Biochemist: A tryptophan sits among several arginines at this site on our target, phycocyanobilin lyase subunit beta from Nostocales. The binder is a 93-residue minibinder.

The target sequence is: MINVQTDITLDQLVFLSVESLIEAYHTCPNQNIQARIIRILAELGDDLALDLLVDVVGVEVANHCQGNVRRVAARGLEQMVISTTDPEKRKKAIDKLSWALLNAEDWALRYAAAVSLGGIATKEINTILVQAMTQESDRVVKERIRMILNV

The starting binder is: MTKEEKIAEFTYLIAIGAPPQIIASQLLQVLEAFGGKFKSGDEAVKYQVKEFKKYNPDADEFDLEEASVLTAKAIDVLIEDYPDNPLVKALRN

Predicted structure:
């Protein structure tokens, strides 16, 4: 039997409410569509999506499908920090990105967290990036942190 | 499997964020199909990002950076796992 998950297109997603996008994220097994949903939610900036993005970043998974979605969610949190006027939501997003940078087992999530924190670029964030650089063992991630810090 | 099909599969694995070893295995098949066309890792990354954009025309700058970094990671895996392979040795340059 042919799997129809690839029938959803980008054009279909733009017609969905925030609530429907969140539901579609949970029901769709296609990581590219899930990543696009996360990207759309971040662009909309609706506070309903914050907890979804935070949860997605925090999921400990080893398979390739979840890795891609987590990296997109981390990038979405950066966009939310840029767009939100709510200081508590800004703090929640920055705290999750900092957690991911310092604690994630997945190198690609640590990479995405570094890039996202670097895009926010506060002095407090630079302190976190310096800490991450001292402990980071992955060459690709470490080089990216070095570039962000200009060292 | 044709050269184009091997490249398309590589770009798909990048798009879904496959594990580095799976991406690296597919990269080796691409290198074999090209017969050592790439003279450096940077050249291979640049080529593969261009192909990624071809197969993913909606890709933005962040998607292209991710494709670049996943390709670079795959090259690191190949260098570590196949240090004596002539196609891989060229990527060290």
């Amino acid at each position: 039997m042919i799997n129809v998950q690839t029938d959803i297109t980008l054009d279909q997603l733009v017609f969905l409410s925030v609530e429907s996008l969140i539901e579609a994220y949970h029901t769709c097994p296609n990581q590219n569509i899930q990543a696009r949903i996360i990207r759309i939610l971040a662009e909309l900036g609706d506070d309903l999506a914050l907890d979804l993005l935070v949860d997605v970043v925090g999921v400990e998974v080893a398979n390739h499908c979840q890795g891609n979605v987590r990296r997109v969610a981390a990038r979405g949190l950066e966009q939310m920090v840029i767009s939100t006027t709510d200081p508590e939501k800004r703090k929640k997003a920055i705290d999750k990105l900092s957690w991911a940078l310092l604690n994630a087992e997945d190198w690609a999530l640590r990479y995405a967290a570094a890039v996202s924190l670097g895009g926010i670029a506060t002095k407090e964030i630079n302190t976190i990036l310096v800490q991450a650089m001292t402990q980071e063992s992955d060459r690709v991630v470490k080089e990216r942190i070095r570039m962000i810090l200009n060292v | 499997m044709t050269k184009e099909e091997k490249i398309a599969e590589f770009t798909y694995l990048i798009a879904i964020g496959a594990p580095p070893q799976i991406i690296a295995s597919q990269l080796l098949q691409v290198l074999e199909a090209f017969g050592g066309k790439f003279k450096s890792g940077d050249e291979a990354v640049k080529y593969q990002v261009k192909e990624f954009k071809k197969y993913n025309p909606d890709a933005d700058e962040f998607d292209l950076e991710e494709a670049s970094v996943l390709t670079a990671k795959a090259i690191d895996v190949l260098i570590e796992d196949y240090p004596d392979n002539p196609l891989v040795k060229a990527l060290r340059n």

Structural biologist: Every structure and binding effect here is computed, and none is measured. Each mutant is compared with the parent, meaning the best design up to that point, and substitutions are always in the binder.

Biochemist: Loop residue D58 only grazes the target's R36. Where does D58A stand relative to the parent?

Structural biologist: Behind it in predicted binding, so D58 stays. The mutant has no reliably modelled pose, and such a faint contact does little to explain the loss. The aspartate may support the loop's shape, or its charge may suit this arginine-rich surface.

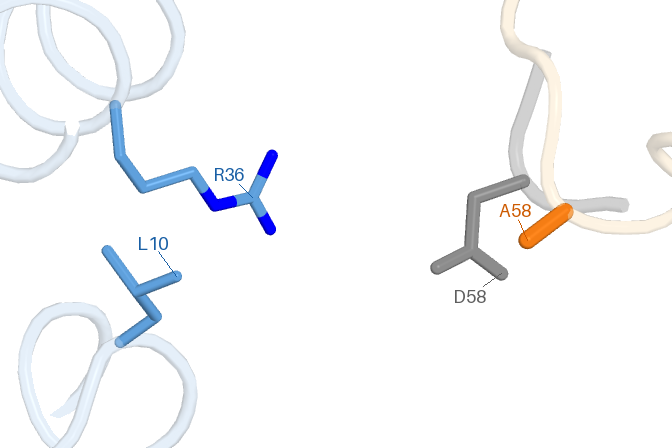
D58A near the target's L10 and R36, with the old side chain in gray, the new one in orange and target residues in blue. The close-ups each come from a single predicted structure, whose polar contacts are dashed; the discussion ignores those that don't recur across predictions.

Biochemist: I16, in helix 1, brushes the target's N32, H64, C65 and N68, while D63, in helix 4, forms a salt bridge with its R39. Does I16R/D63V cost us anything?

Structural biologist: Yes, binding is predicted to fall, and neither substitution is kept. The binder's placement becomes uncertain. Valine cannot pair with R39, and arginine brings a positive charge toward a site that already has many. Either could be responsible.

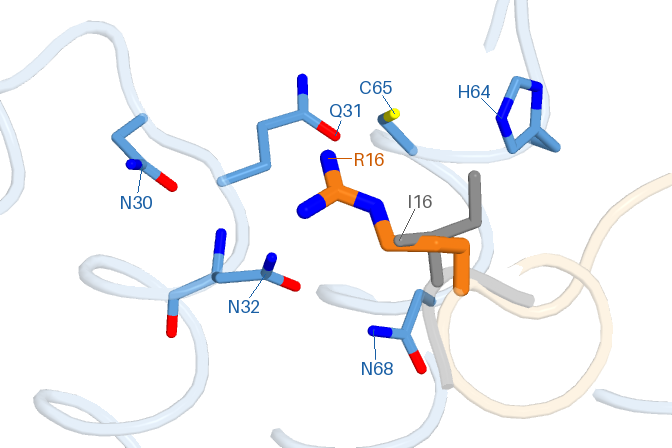
I16R beside the target's N30, Q31, N32, H64, C65 and N68.

Biochemist: K73, in helix 4, lies against the target's tryptophan, W107, and forms a salt bridge with its D138. Would K73N be a gain or a loss?

Structural biologist: A large predicted loss, so K73 remains. No dependable pose emerges. Lysine can lay its hydrocarbon stem on a ring while its charged tip reaches a carboxylate, and the short, neutral asparagine probably does neither job.

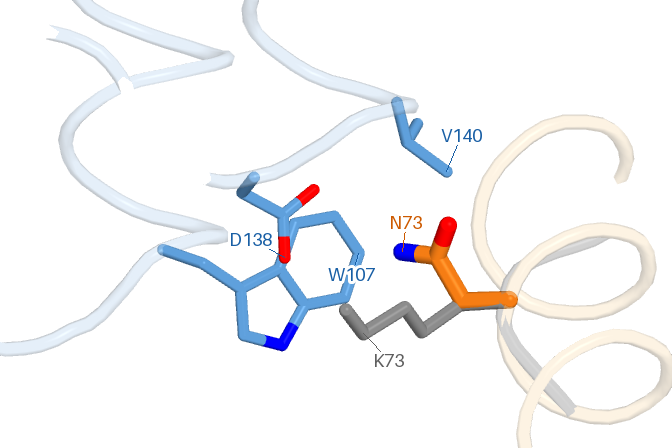
K73N laid onto the parent's pose, with the target's W107, D138 and V140.

Biochemist: V69, a turn earlier in helix 4, rests on the target's W107 and Y111. How does V69A compare with the parent?

Structural biologist: It comes out ahead in predicted binding and becomes the parent. Alanine still touches both rings, and the binder's E65 now packs against Y111 too. The smaller side chain probably lets the helix settle closer to the target.

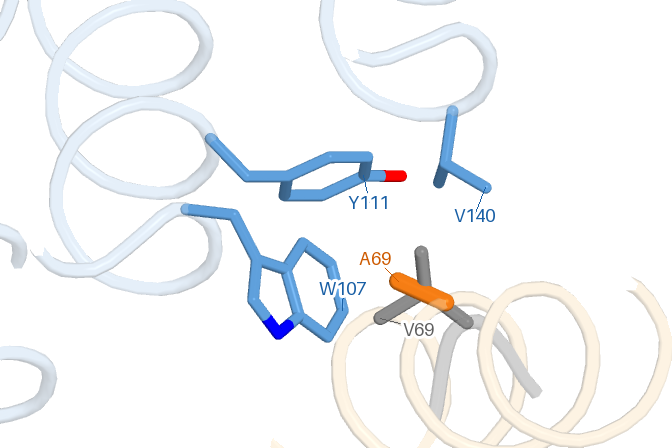
V69A with the target's W107, Y111 and V140.

Biochemist: Back to K73, with its contacts to the target's W107 and D138. Is there a cost to K73G?

Structural biologist: Yes, a heavy one in predicted binding, and lysine stays. The mutant cannot be placed with confidence. Glycine has no side chain to offer either partner, and its flexibility may also loosen the helix.

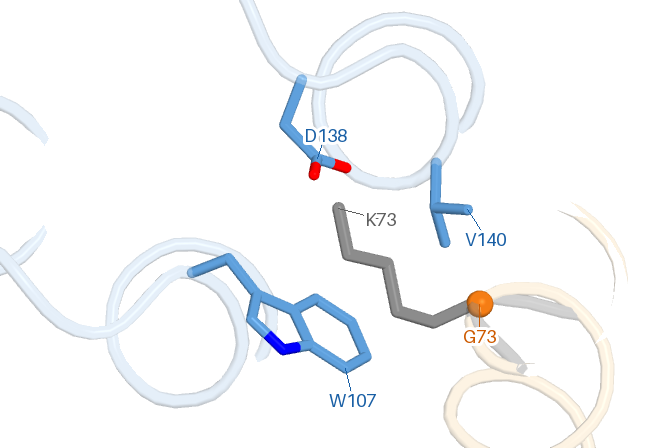
K73G laid onto the parent's pose, near the target's W107, D138 and V140.

Biochemist: A69 now sits against the target's W107 and Y111. Would A69L gain binding or lose it?

Structural biologist: It is predicted to lose a great deal, so we keep alanine. There is no trustworthy pose to inspect. Leucine often suits aromatic neighbours, but if even valine is too bulky here, leucine would plausibly hold the helix off the surface.

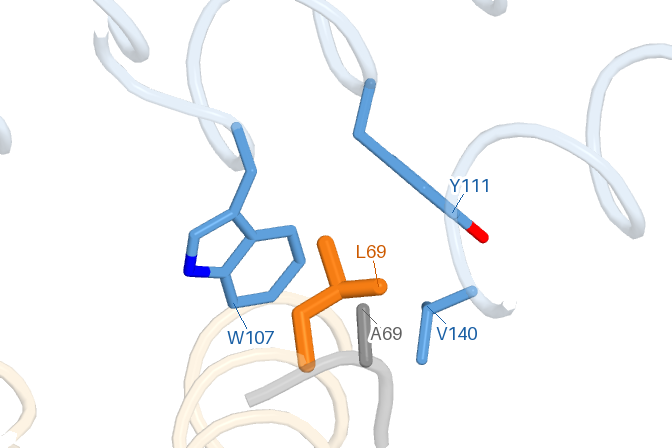
A69L beside the target's W107, Y111 and V140.

Biochemist: Loop residue P19 lightly touches the target's H64, and D63 pairs with its R39. Where does P19D/D63K stand?

Structural biologist: Behind the parent in the prediction, so both substitutions are dropped. D19 makes no consistent target contact, and K63 puts a positive charge near R39. Turning attraction into repulsion is the likely problem, although neither mutant involving position 63 changes it alone.

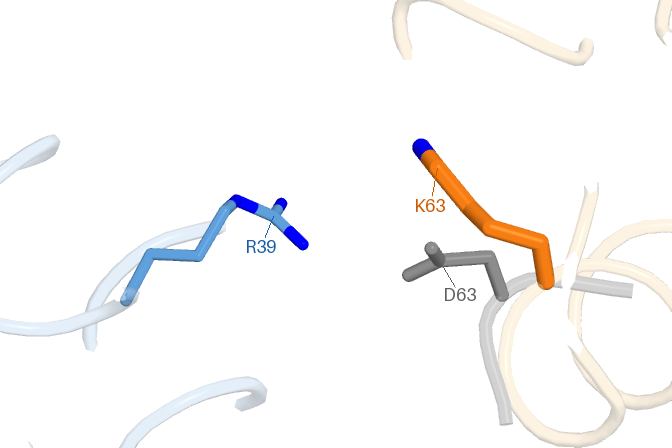
D63K next to the target's R39.

Biochemist: P20, in helix 2, leans on the target's W107. Does P20D cost us any binding?

Structural biologist: No, it brings a large predicted gain, and D20 joins A69 in the parent. Aspartate keeps the contact with W107 and adds a hydrogen bond to it. Tryptophan's ring has an NH donor that a carboxylate can satisfy and proline's side chain cannot, which probably explains the benefit.

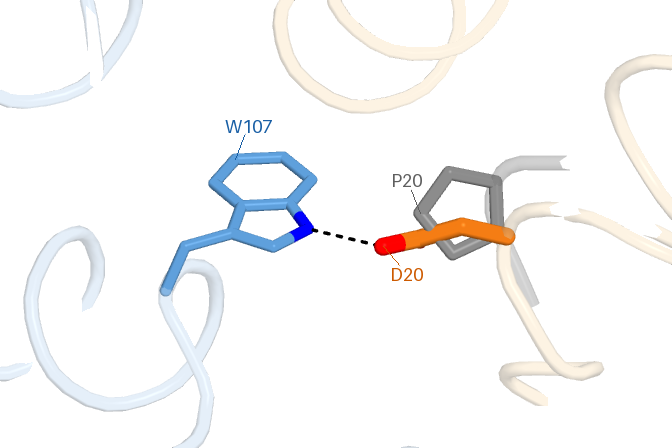
P20D beside the target's W107.

Biochemist: In this parent, I16 just brushes the target's N68. E65, in helix 4, packs against the target's Y111, hydrogen bonds to it and forms a salt bridge with its R144. Is I16T/E65G a gain or a loss?

Structural biologist: Neither, as predicted binding is about the same, and the parent is unchanged. T16 skims the target's Q66, G67 and N68. G65 loses the packing and salt bridge but hydrogen bonds to Y111 through its backbone. The contacts don't fully explain the tie, and one substitution could be offsetting the other.

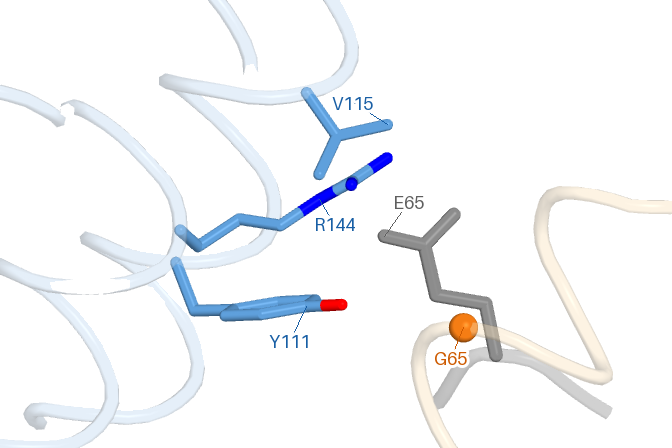
E65G with the target's Y111, V115 and R144.

Biochemist: A15, in helix 1, makes a backbone hydrogen bond to the target's N68, and L70, in helix 4, touches its W107. Where does A15G/L70V fall relative to the parent?

Structural biologist: About level in predicted binding, so A15 and L70 stay. Both contacts survive. A backbone bond needs no particular side chain, and valine seems to give W107 enough hydrophobic surface.

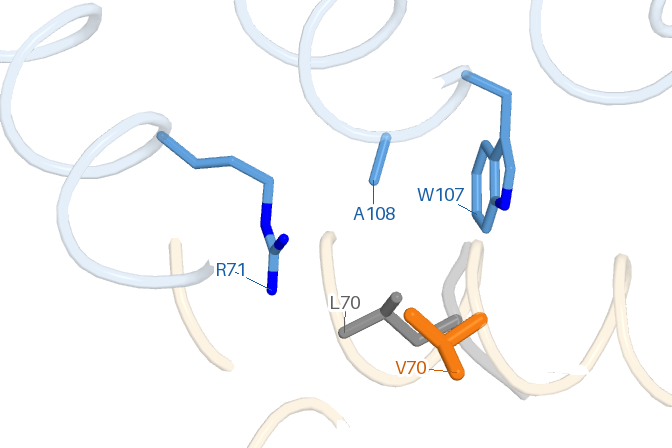
L70V near the target's R71, W107 and A108.

Biochemist: Take A69 again, against the target's W107 and Y111. Does A69F cost us anything?

Structural biologist: Yes, predicted binding drops sharply, and alanine is retained. No convincing pose is found. Phenylalanine could in principle stack with those rings, but as with leucine, there appears to be no room.

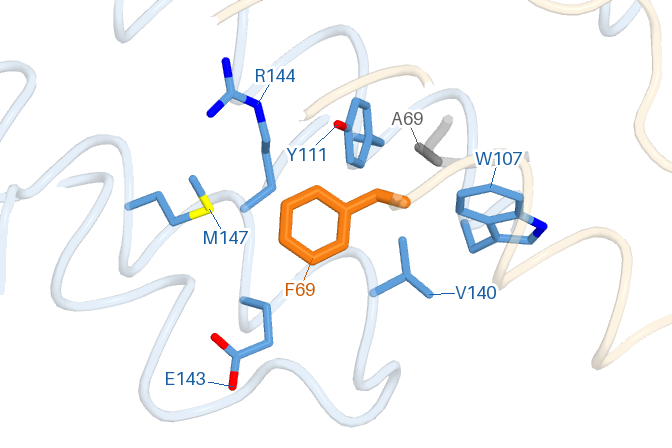
A69F among the target's W107, Y111, V140, E143, R144 and M147.

Biochemist: F62, in helix 4, lies against the target's R75 and V115, while E65 engages its Y111 and R144. Would F62W/E65D be a gain or a loss?

Structural biologist: A predicted gain, and both substitutions pass into the parent. W62 rests on R75 but no longer on V115. D65 keeps the packing and hydrogen bond with Y111 and the salt bridge with R144. The broader ring may cover arginine's flat, charged group better, or the shorter acid may fit a close interface better. This mutant cannot separate the two.

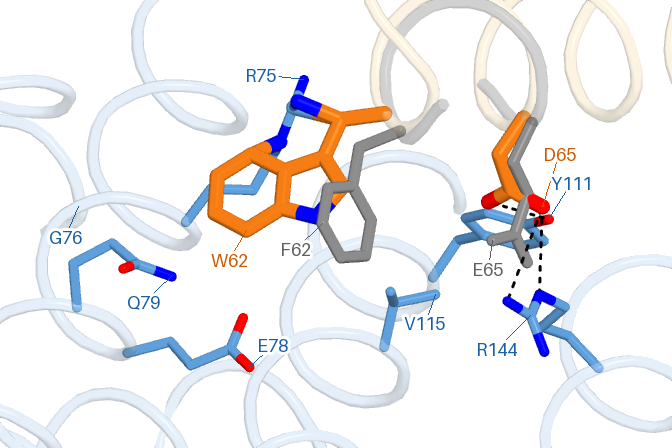
F62W/E65D with target residues including R75, Y111, V115 and R144.

Biochemist: K73 still spans the target's W107 and D138. Where does K73M stand against this parent?

Structural biologist: Far behind in predicted binding, so lysine is kept. Methionine still lies against W107, but the salt bridge is gone and the binder shifts. Asparagine, glycine and methionine all lack the positive charge, which suggests that pairing with D138 matters and packing alone is insufficient.

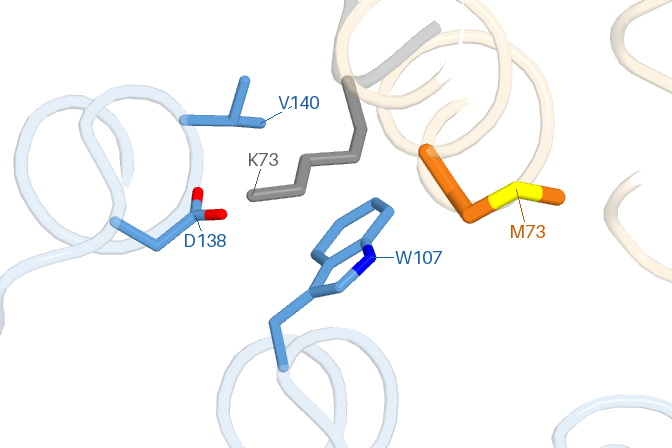
K73M with the target's W107, D138 and V140.

Biochemist: With A69 still touching the target's W107 and Y111, does A69P carry a cost?

Structural biologist: Yes, binding is predicted to weaken, and A69 stays. Proline touches both rings, but the binder's D65 loses its hydrogen bond and packing with Y111. D65 gains a salt bridge to the target's R75, and W62 gains contacts with the target's A42 and E43, apparently without making up the difference. Proline is compact but lacks a backbone NH, so it may distort the helix.

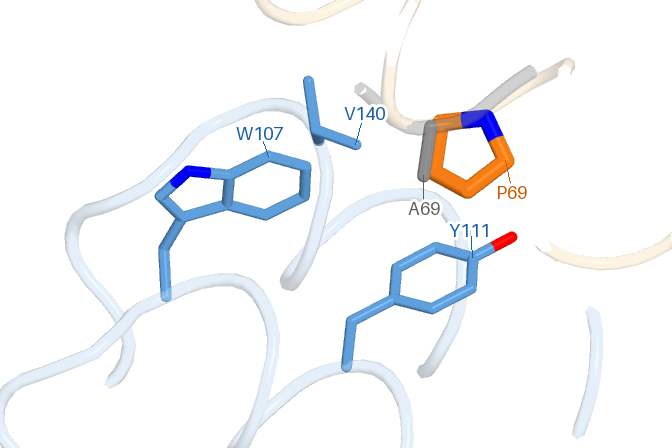
A69P beside the target's W107, Y111 and V140.

Biochemist: E66, in helix 4, lies along the target's R71 and forms a salt bridge with it. Is E66L a gain or a loss?

Structural biologist: A gain in predicted binding, and L66 is carried forward. Leucine gives up the salt bridge but stays against R71. Elsewhere, the binder's I14 gains a backbone hydrogen bond to the target's N68, and I16 packs against the target's Q66 and bonds backbone to backbone with its G67. Leucine may suit arginine's hydrocarbon stem and cost less to bury than glutamate, letting helix 1 settle in.

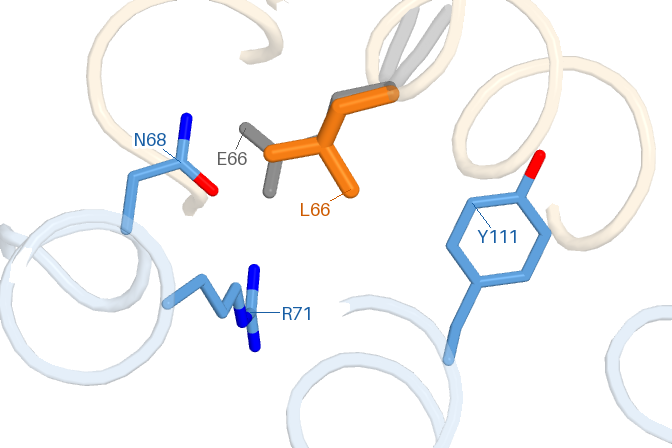
E66L with the target's N68, R71 and Y111.

Biochemist: Which design is best overall?

Structural biologist: The one carrying P20D/F62W/E65D/E66L/V69A. It is predicted to bind far better than the start, with a confidently modelled interface.

Its sequence is: MTKEEKIAEFTYLIAIGAPDQIIASQLLQVLEAFGGKFKSGDEAVKYQVKEFKKYNPDADEWDLDLASALTAKAIDVLIEDYPDNPLVKALRN

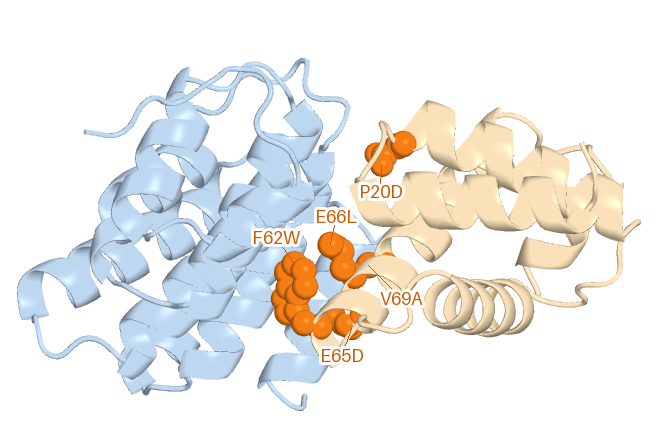
The whole final complex, with the target in pale blue, the binder in pale orange and side chains that differ from the start as orange spheres.

Biochemist: So what does this target want from a binder?

Structural biologist: The predictions favor a helix lying close against the target's W107 and Y111. On the binder, that means alanine at 69, lysine at 73 to reach across W107 to the target's D138, and an aliphatic side chain at 70. From helix 2, aspartate at 20 gives W107 a hydrogen bond partner.

Around that centre, the binder's acidic D60, D63, D65 and D76 pair with the target's R75, R39, R144 and R139 respectively, though no mutant isolates their individual worth. The target's arginines also offer packing surfaces, with leucine favored over glutamate at 66 and an aromatic ring fitting at 62. Binder residues 14 to 17 hold the target's G67 and N68 through backbone hydrogen bonds.

The predictions argue most strongly against bulk at 69 and against losing the lysine at 73. They also disfavor proline at 69, alanine at 58 and, less certainly, giving up the acid at 63.